The target is a Tat pathway signal sequence domain protein from Neisseriaceae.

Target sequence: MRKLFLTALLGILAATAHAGASPAEREANPKAAAMAQTKLGEGVRLYNYQSDGDGAYTAYLYPDTIQALGGGWYSVVSRHRSQRTGAEPYMLVSDWVFCGSGKHQSVMSALALFNSDGSLNGLKDTHPYAKPAELSEETINELNAVGGEDQHTAKMVQAVCGHVSAAK

Starting minibinder: PEFLKRISFRGMLYVSAYVFKTYPDLSEDEKVDKIVEKFAEKNPKLLNNEEFKQIVKRFVRHYKYLLDDPTFVSKFVDEMEGN

In silico complex, binder last:
Amino acid sequence: MRKLFLTALLGILAATAHAGASPAEREANPKAAAMAQTKLGEGVRLYNYQSDGDGAYTAYLYPDTIQALGGGWYSVVSRHRSQRTGAEPYMLVSDWVFCGSGKHQSVMSALALFNSDGSLNGLKDTHPYAKPAELSEETINELNAVGGEDQHTAKMVQAVCGHVSAAK
Amino acid sequence: PEFLKRISFRGMLYVSAYVFKTYPDLSEDEKVDKIVEKFAEKNPKLLNNEEFKQIVKRFVRHYKYLLDDPTFVSKFVDEMEGN
């Protein structure tokens, strides 16, 4: 009885300790779960930023994570570090980027939260769609309601589409 | 607008998540008002800025998929606060 009793107590405590990605979180958030296991390679610093409501952070883009999704769309992973605590918890962000002729746009697809020791804390798909072909123009516009004019989004899009162009 | 240059996606998401975590029983419109009030603590001109309020409303509607997840919201707020 030694192990099952402790497991039952941990089950109760798990409701109060939502730290770490549970099997249920991974199942419910397949894009974020896949991103969190992606081999990142060397990161390229995109920008440093100071924000009302957030403070300072540095964003890194990972060119080795760029993958074609079809129809002129690509996925990419970026890392955002926090400067707020002295410890460096970080967030991975996945974006879908359209690199069409004369038109560049993006849609965020997933978030993964990491503790400062590199352990996974949380996962969230930012929308339920599995691939860009499922997005209507209306959905793309709704997903871009805040970030569409952001100079930092523009730098990310330019980096992805420039990388794709140079590789062909 | 100039005020958007000082507000990142992460900043908007953090303040919104903080409000959704702290005031779960408020209506969506009341939560929007709380989010505006939080930003106005550092930039008082935002308090009566209708353009900013509409941006917050669109953000909350657009990211309702995230903000309505209390597990993610709690973890995100804790991460941003360094816990």

None of these binders has been made or assayed, so every structure and outcome is a prediction.

The first mutant, F72I, is expected to be a weaker binder than the starting design, our initial template. In binder helix 5, F72 rests against target L111, L113 and K124. Isoleucine still reaches all three, but binder R6 and S8 lose hydrogen bonds to target D52 and S51. The larger ring may help seat the whole binder.

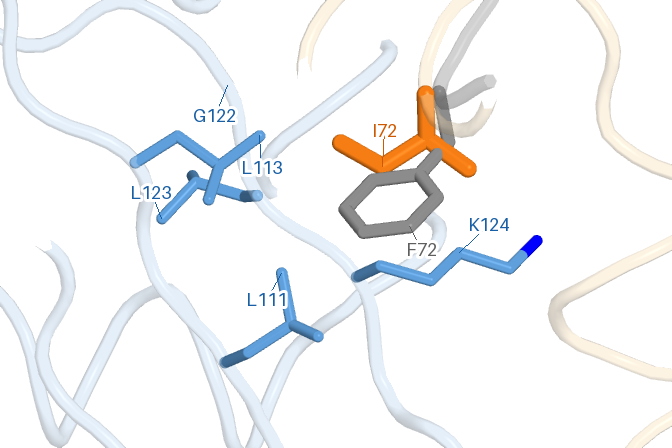
F72I, with the old side chain in gray, the new one in orange, and target residues including L111, L113 and K124 in blue. Throughout, dashed lines are the polar contacts of just the one model drawn; the text goes by what most predictions agree on, which may be fewer bonds.

With D69L, predicted binding is far weaker. Binder D69, in the loop before helix 5, forms a salt bridge with target K124. Leucine cannot pair with that charge, which may be why the mutant has no reliable placement on the target.

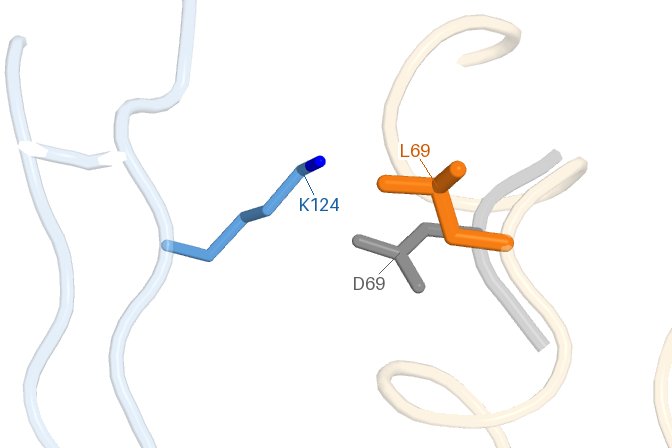
D69L overlaid on the template's pose, beside target K124.

K75I also makes predicted binding much weaker. From helix 5, binder K75 forms a salt bridge with target E25 and a hydrogen bond to the backbone of target N121. Isoleucine can supply neither, a plausible cause, although the mutant's position is too uncertain to inspect.

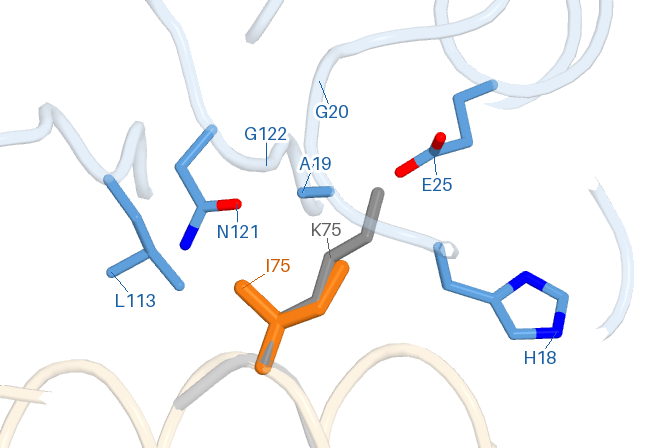
K75I overlaid on the template's pose, near target E25, L113 and N121.

K75R leaves predicted binding about the same. Arginine preserves both polar links to target E25 and N121, suggesting that this position needs a positive hydrogen-bond donor more than a particular shape. The template keeps its lysine.

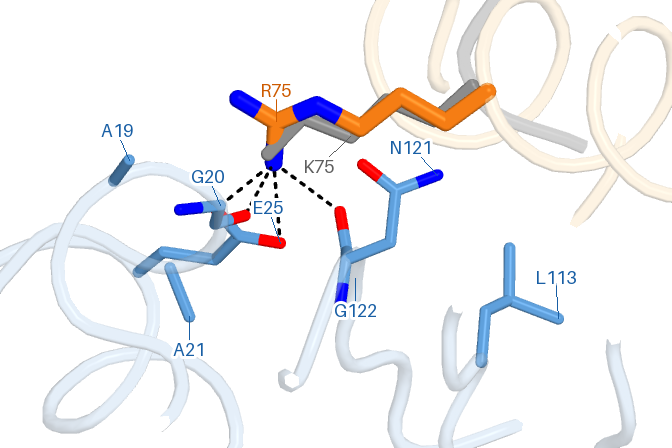
K75R with target E25, N121 and G122.

Y65A is expected to bind about as well as the template. The helix 4 tyrosine lies against target K124, D125, H127 and P128, whereas alanine only grazes K124. Elsewhere, binder K42 replaces R6 as the salt-bridge partner of target D52. The ring seems dispensable here despite its broad contact, but the swap is not adopted.

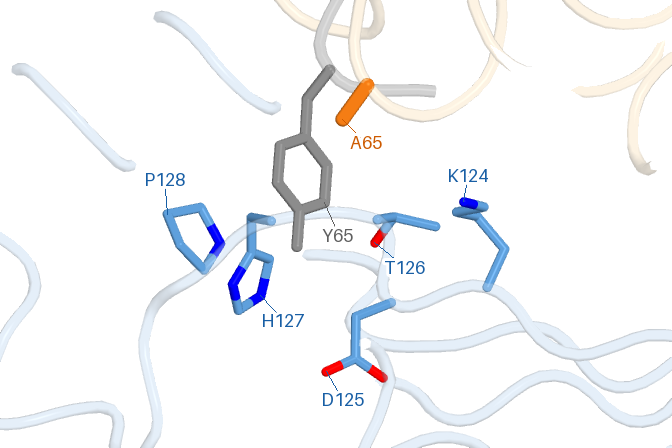
Y65A beside the target stretch from K124 to P128.

For K5V, predicted binding is far weaker. Binder K5, in helix 1, only brushes target Y49, yet the valine mutant cannot be placed with confidence. The contacts do not explain so large a loss.

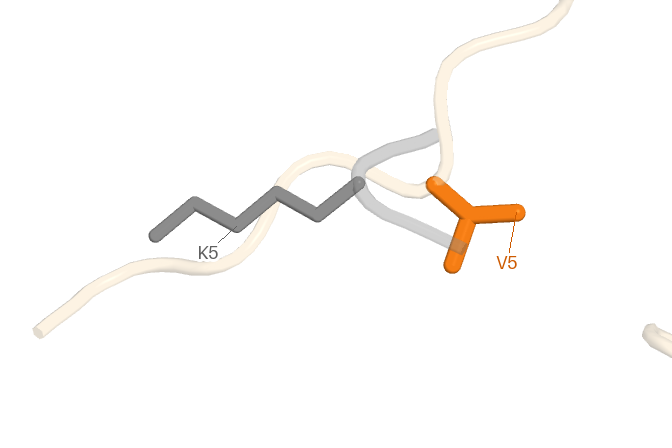
K5V, with no target residue near enough to be drawn.

The F76W mutant is expected to be a much weaker binder. In helix 5, F76 sits against the hydrophobic target residues M91 and L113. With tryptophan, no dependable arrangement of the complex emerges, perhaps because the double ring is too bulky for this spot.

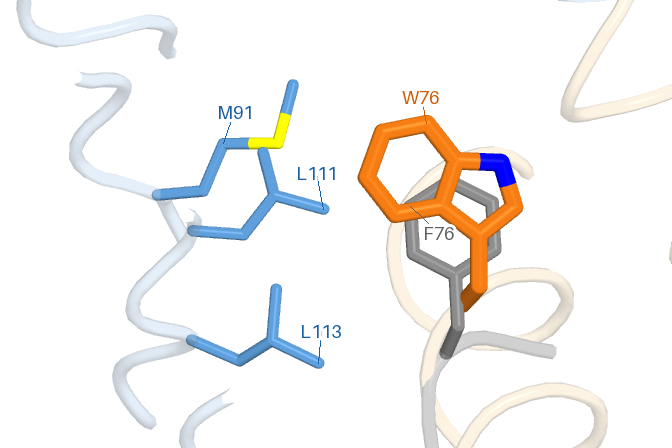
F76W with target M91, L111 and L113.

Predicted binding is stronger with E79F. The helix 5 glutamate hydrogen-bonds to target N121 and the backbones of Y90 and F114. Phenylalanine gives up those bonds and settles against target Y90, M91 and L113. Covering this nonpolar patch probably outweighs the polar losses, which include the salt bridge from binder R6 to target D52. This mutant becomes the template.

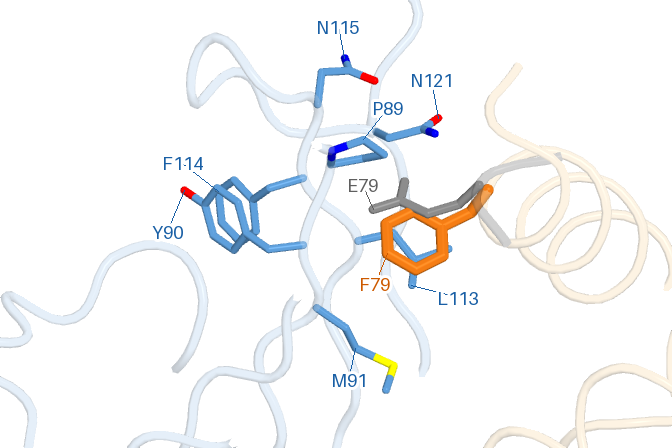
E79F among target P89, Y90, M91, L113 and N121.

Against the new template, D69N gives weaker predicted binding. Asparagine is close to aspartate in size but neutral, so the salt bridge to target K124 disappears and little contact remains. Binder Y65 also slips off target P128. Together with D69L, this points to the negative charge as the useful feature.

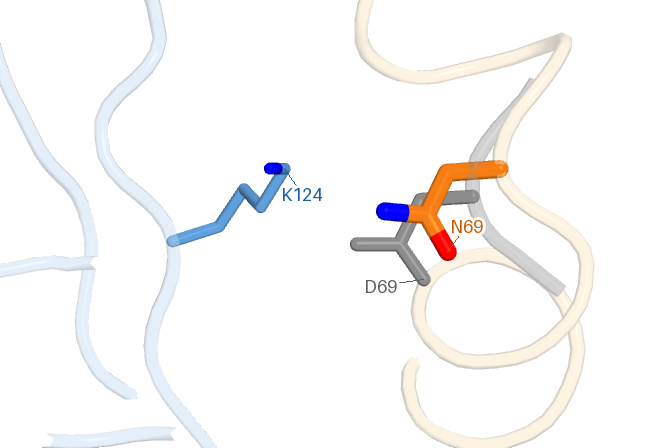
D69N next to target K124.

F76K is expected to be a far weaker binder. In this template F76 leans on target M91; lysine meets target L113 instead, and the binder shifts. Renewed contacts from binder R6 and F39 to target D52 do not make up the loss. With tryptophan also disfavored, the site appears to select for both size and hydrophobicity.

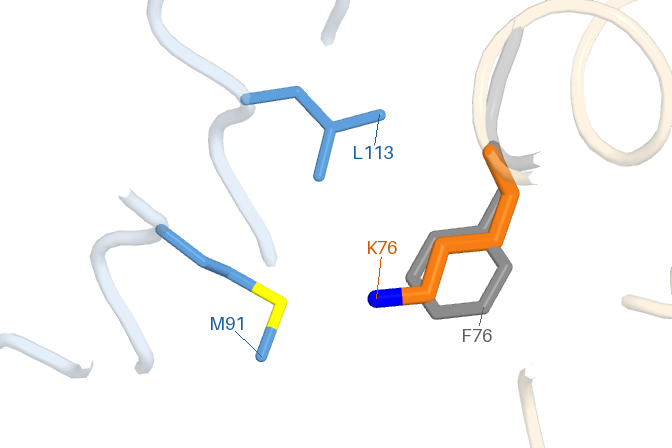
F76K with target M91 and L113.

R10L makes predicted binding stronger. The template's arginine, in helix 2, lies against target H80 with no salt bridge. Leucine instead nestles against target M91 and M108, while binder H62 gains contact with target L143. A compact nonpolar side chain likely suits the two methionines better than a long charged one. The template now carries E79F+R10L.

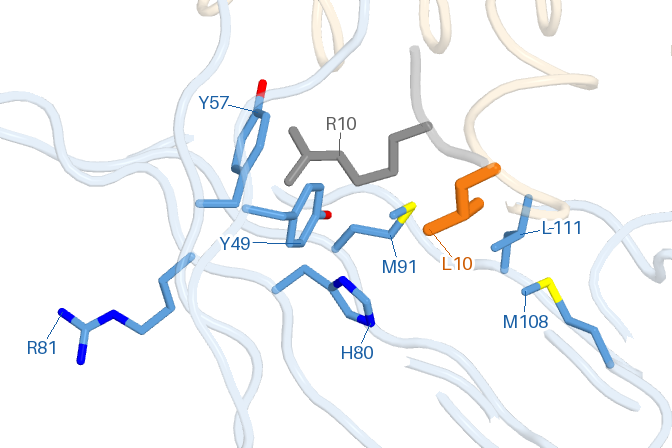
R10L near target H80, M91 and M108.

With I7H, predicted binding becomes much weaker. Binder I7, in the loop after helix 1, only skims target V146, G147 and D150, and histidine stays in light contact with V146 and D150. Farther away, binder M80 loses its backbone hydrogen bonds to target S51 and G55, so the effect may be indirect.

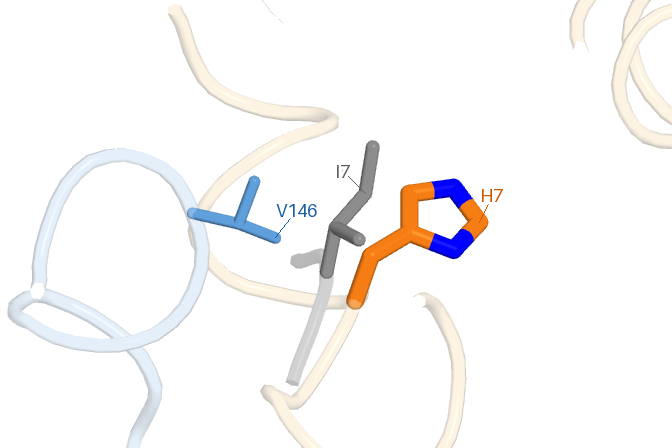
I7H beside target V146.

I7N is likewise expected to be a weaker binder. Asparagine makes no lasting target contact. Binder L4 picks up target E149, but binder L10, M12 and F76 lose their hold on target M108, V146 and L111, respectively. Both polar replacements suggest that isoleucine helps position other parts of the interface.

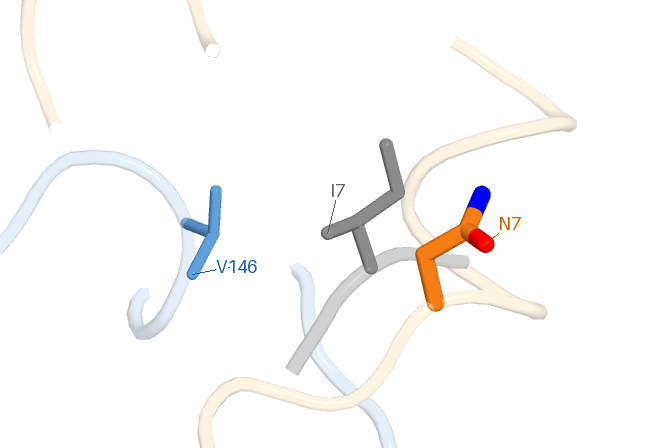
I7N beside target V146.

Predicted binding is essentially unchanged by F9R. In helix 2, F9 touches target M108. Arginine keeps that contact and adds a salt bridge to target D95 and a hydrogen bond from its backbone to target D150. However, binder M80 loses its bonds to target S51 and G55, so gains and losses may cancel. The template stays as it is.

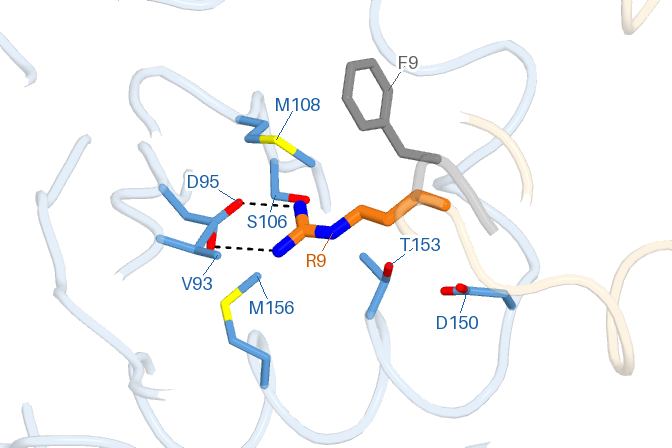
F9R with target D95, M108 and D150.

G11N makes little difference to predicted binding. The helix 2 glycine hardly reaches target D52, whereas asparagine hydrogen-bonds to it. Binder H62 gains target E142, while binder F76 loses target L111. A new hydrogen bond often only replaces one to water, which may limit its value here. Glycine is retained.

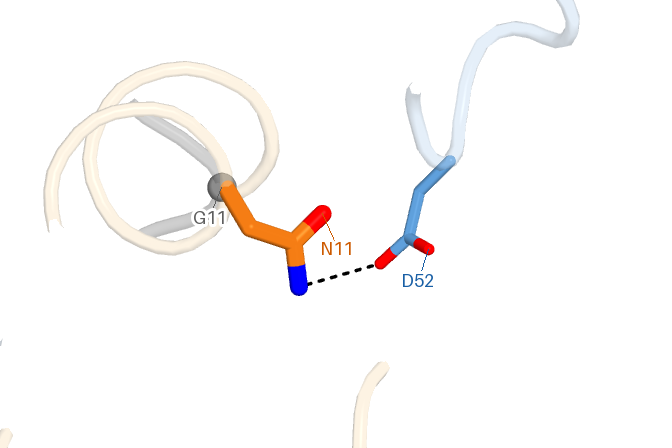
G11N next to target D52.

The F9K mutant is expected to be a stronger binder. Lysine gives up the ring's contact with target M108 and hydrogen-bonds to target N144 and the backbone of V146. Binder helix 4 also engages further: I55 meets target A145, R58 lies against target E142, and R61 forms a salt bridge with that glutamate. Since arginine brings no net gain, lysine's particular reach and bonding probably matter more than charge alone. F9K joins the template.

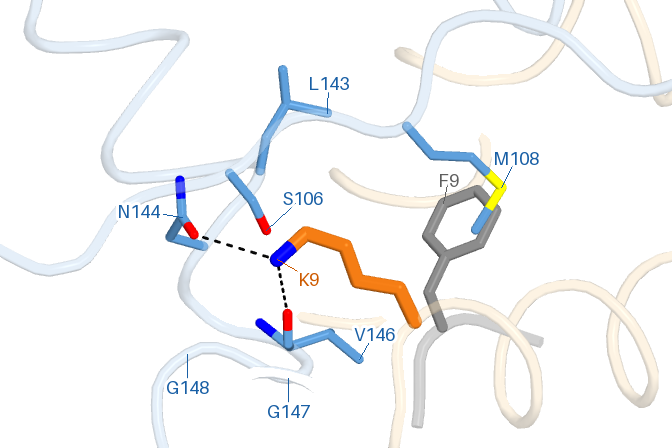
F9K near target M108, N144 and V146.

With F59Q, predicted binding holds roughly level. Both side chains contact target V146 from helix 4, and glutamine adds a hydrogen bond to the backbone of target E142. Among other changes, binder K5 gains a salt bridge to target E149 as binder R61 loses its bridge to E142. The trade appears even, and F59 stays.

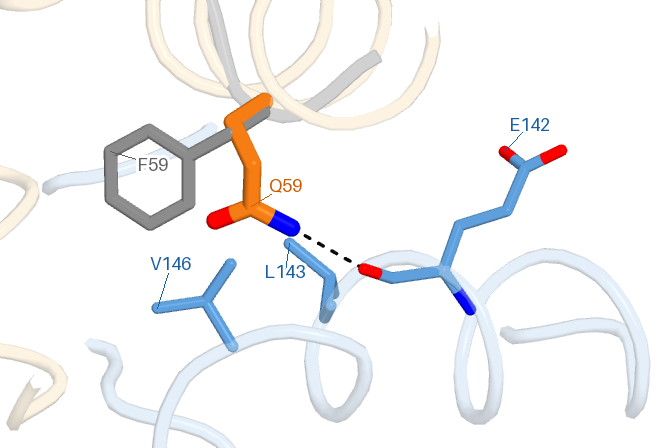
F59Q with target E142, L143 and V146.

The best design overall is E79F+R10L+F9K, and its predicted binding is far stronger than that of the start.

Final sequence: PEFLKRISKLGMLYVSAYVFKTYPDLSEDEKVDKIVEKFAEKNPKLLNNEEFKQIVKRFVRHYKYLLDDPTFVSKFVDFMEGN

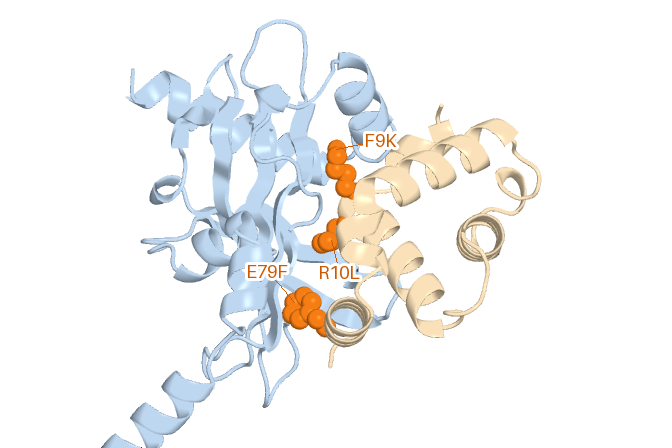
The final complex, with the target in pale blue, the binder in pale orange, and the side chains from E79F+R10L+F9K as orange spheres.

For this target, the predictions favor a hydrophobic center bordered by well-placed charges. Binder L10, F72, F76 and F79 cover the strand surface formed by target M91, M108, L111 and L113, with leucine preferred at 10 and phenylalanine at the other three. Around them, the favored binder residues are a negative side chain at 69 for target K124, lysine or arginine at 75 for the backbone of target N121, and lysine at 9 for target N144 and V146. Binder positions 11, 59 and 65 tolerate the swaps tried.

The predictions argue against removing the charge at binder 69 or 75, shrinking F72 to isoleucine, or putting a bulkier or charged residue at 76. They also favor keeping binder K5 and I7, where swaps are costly even though their direct contact with the target is modest.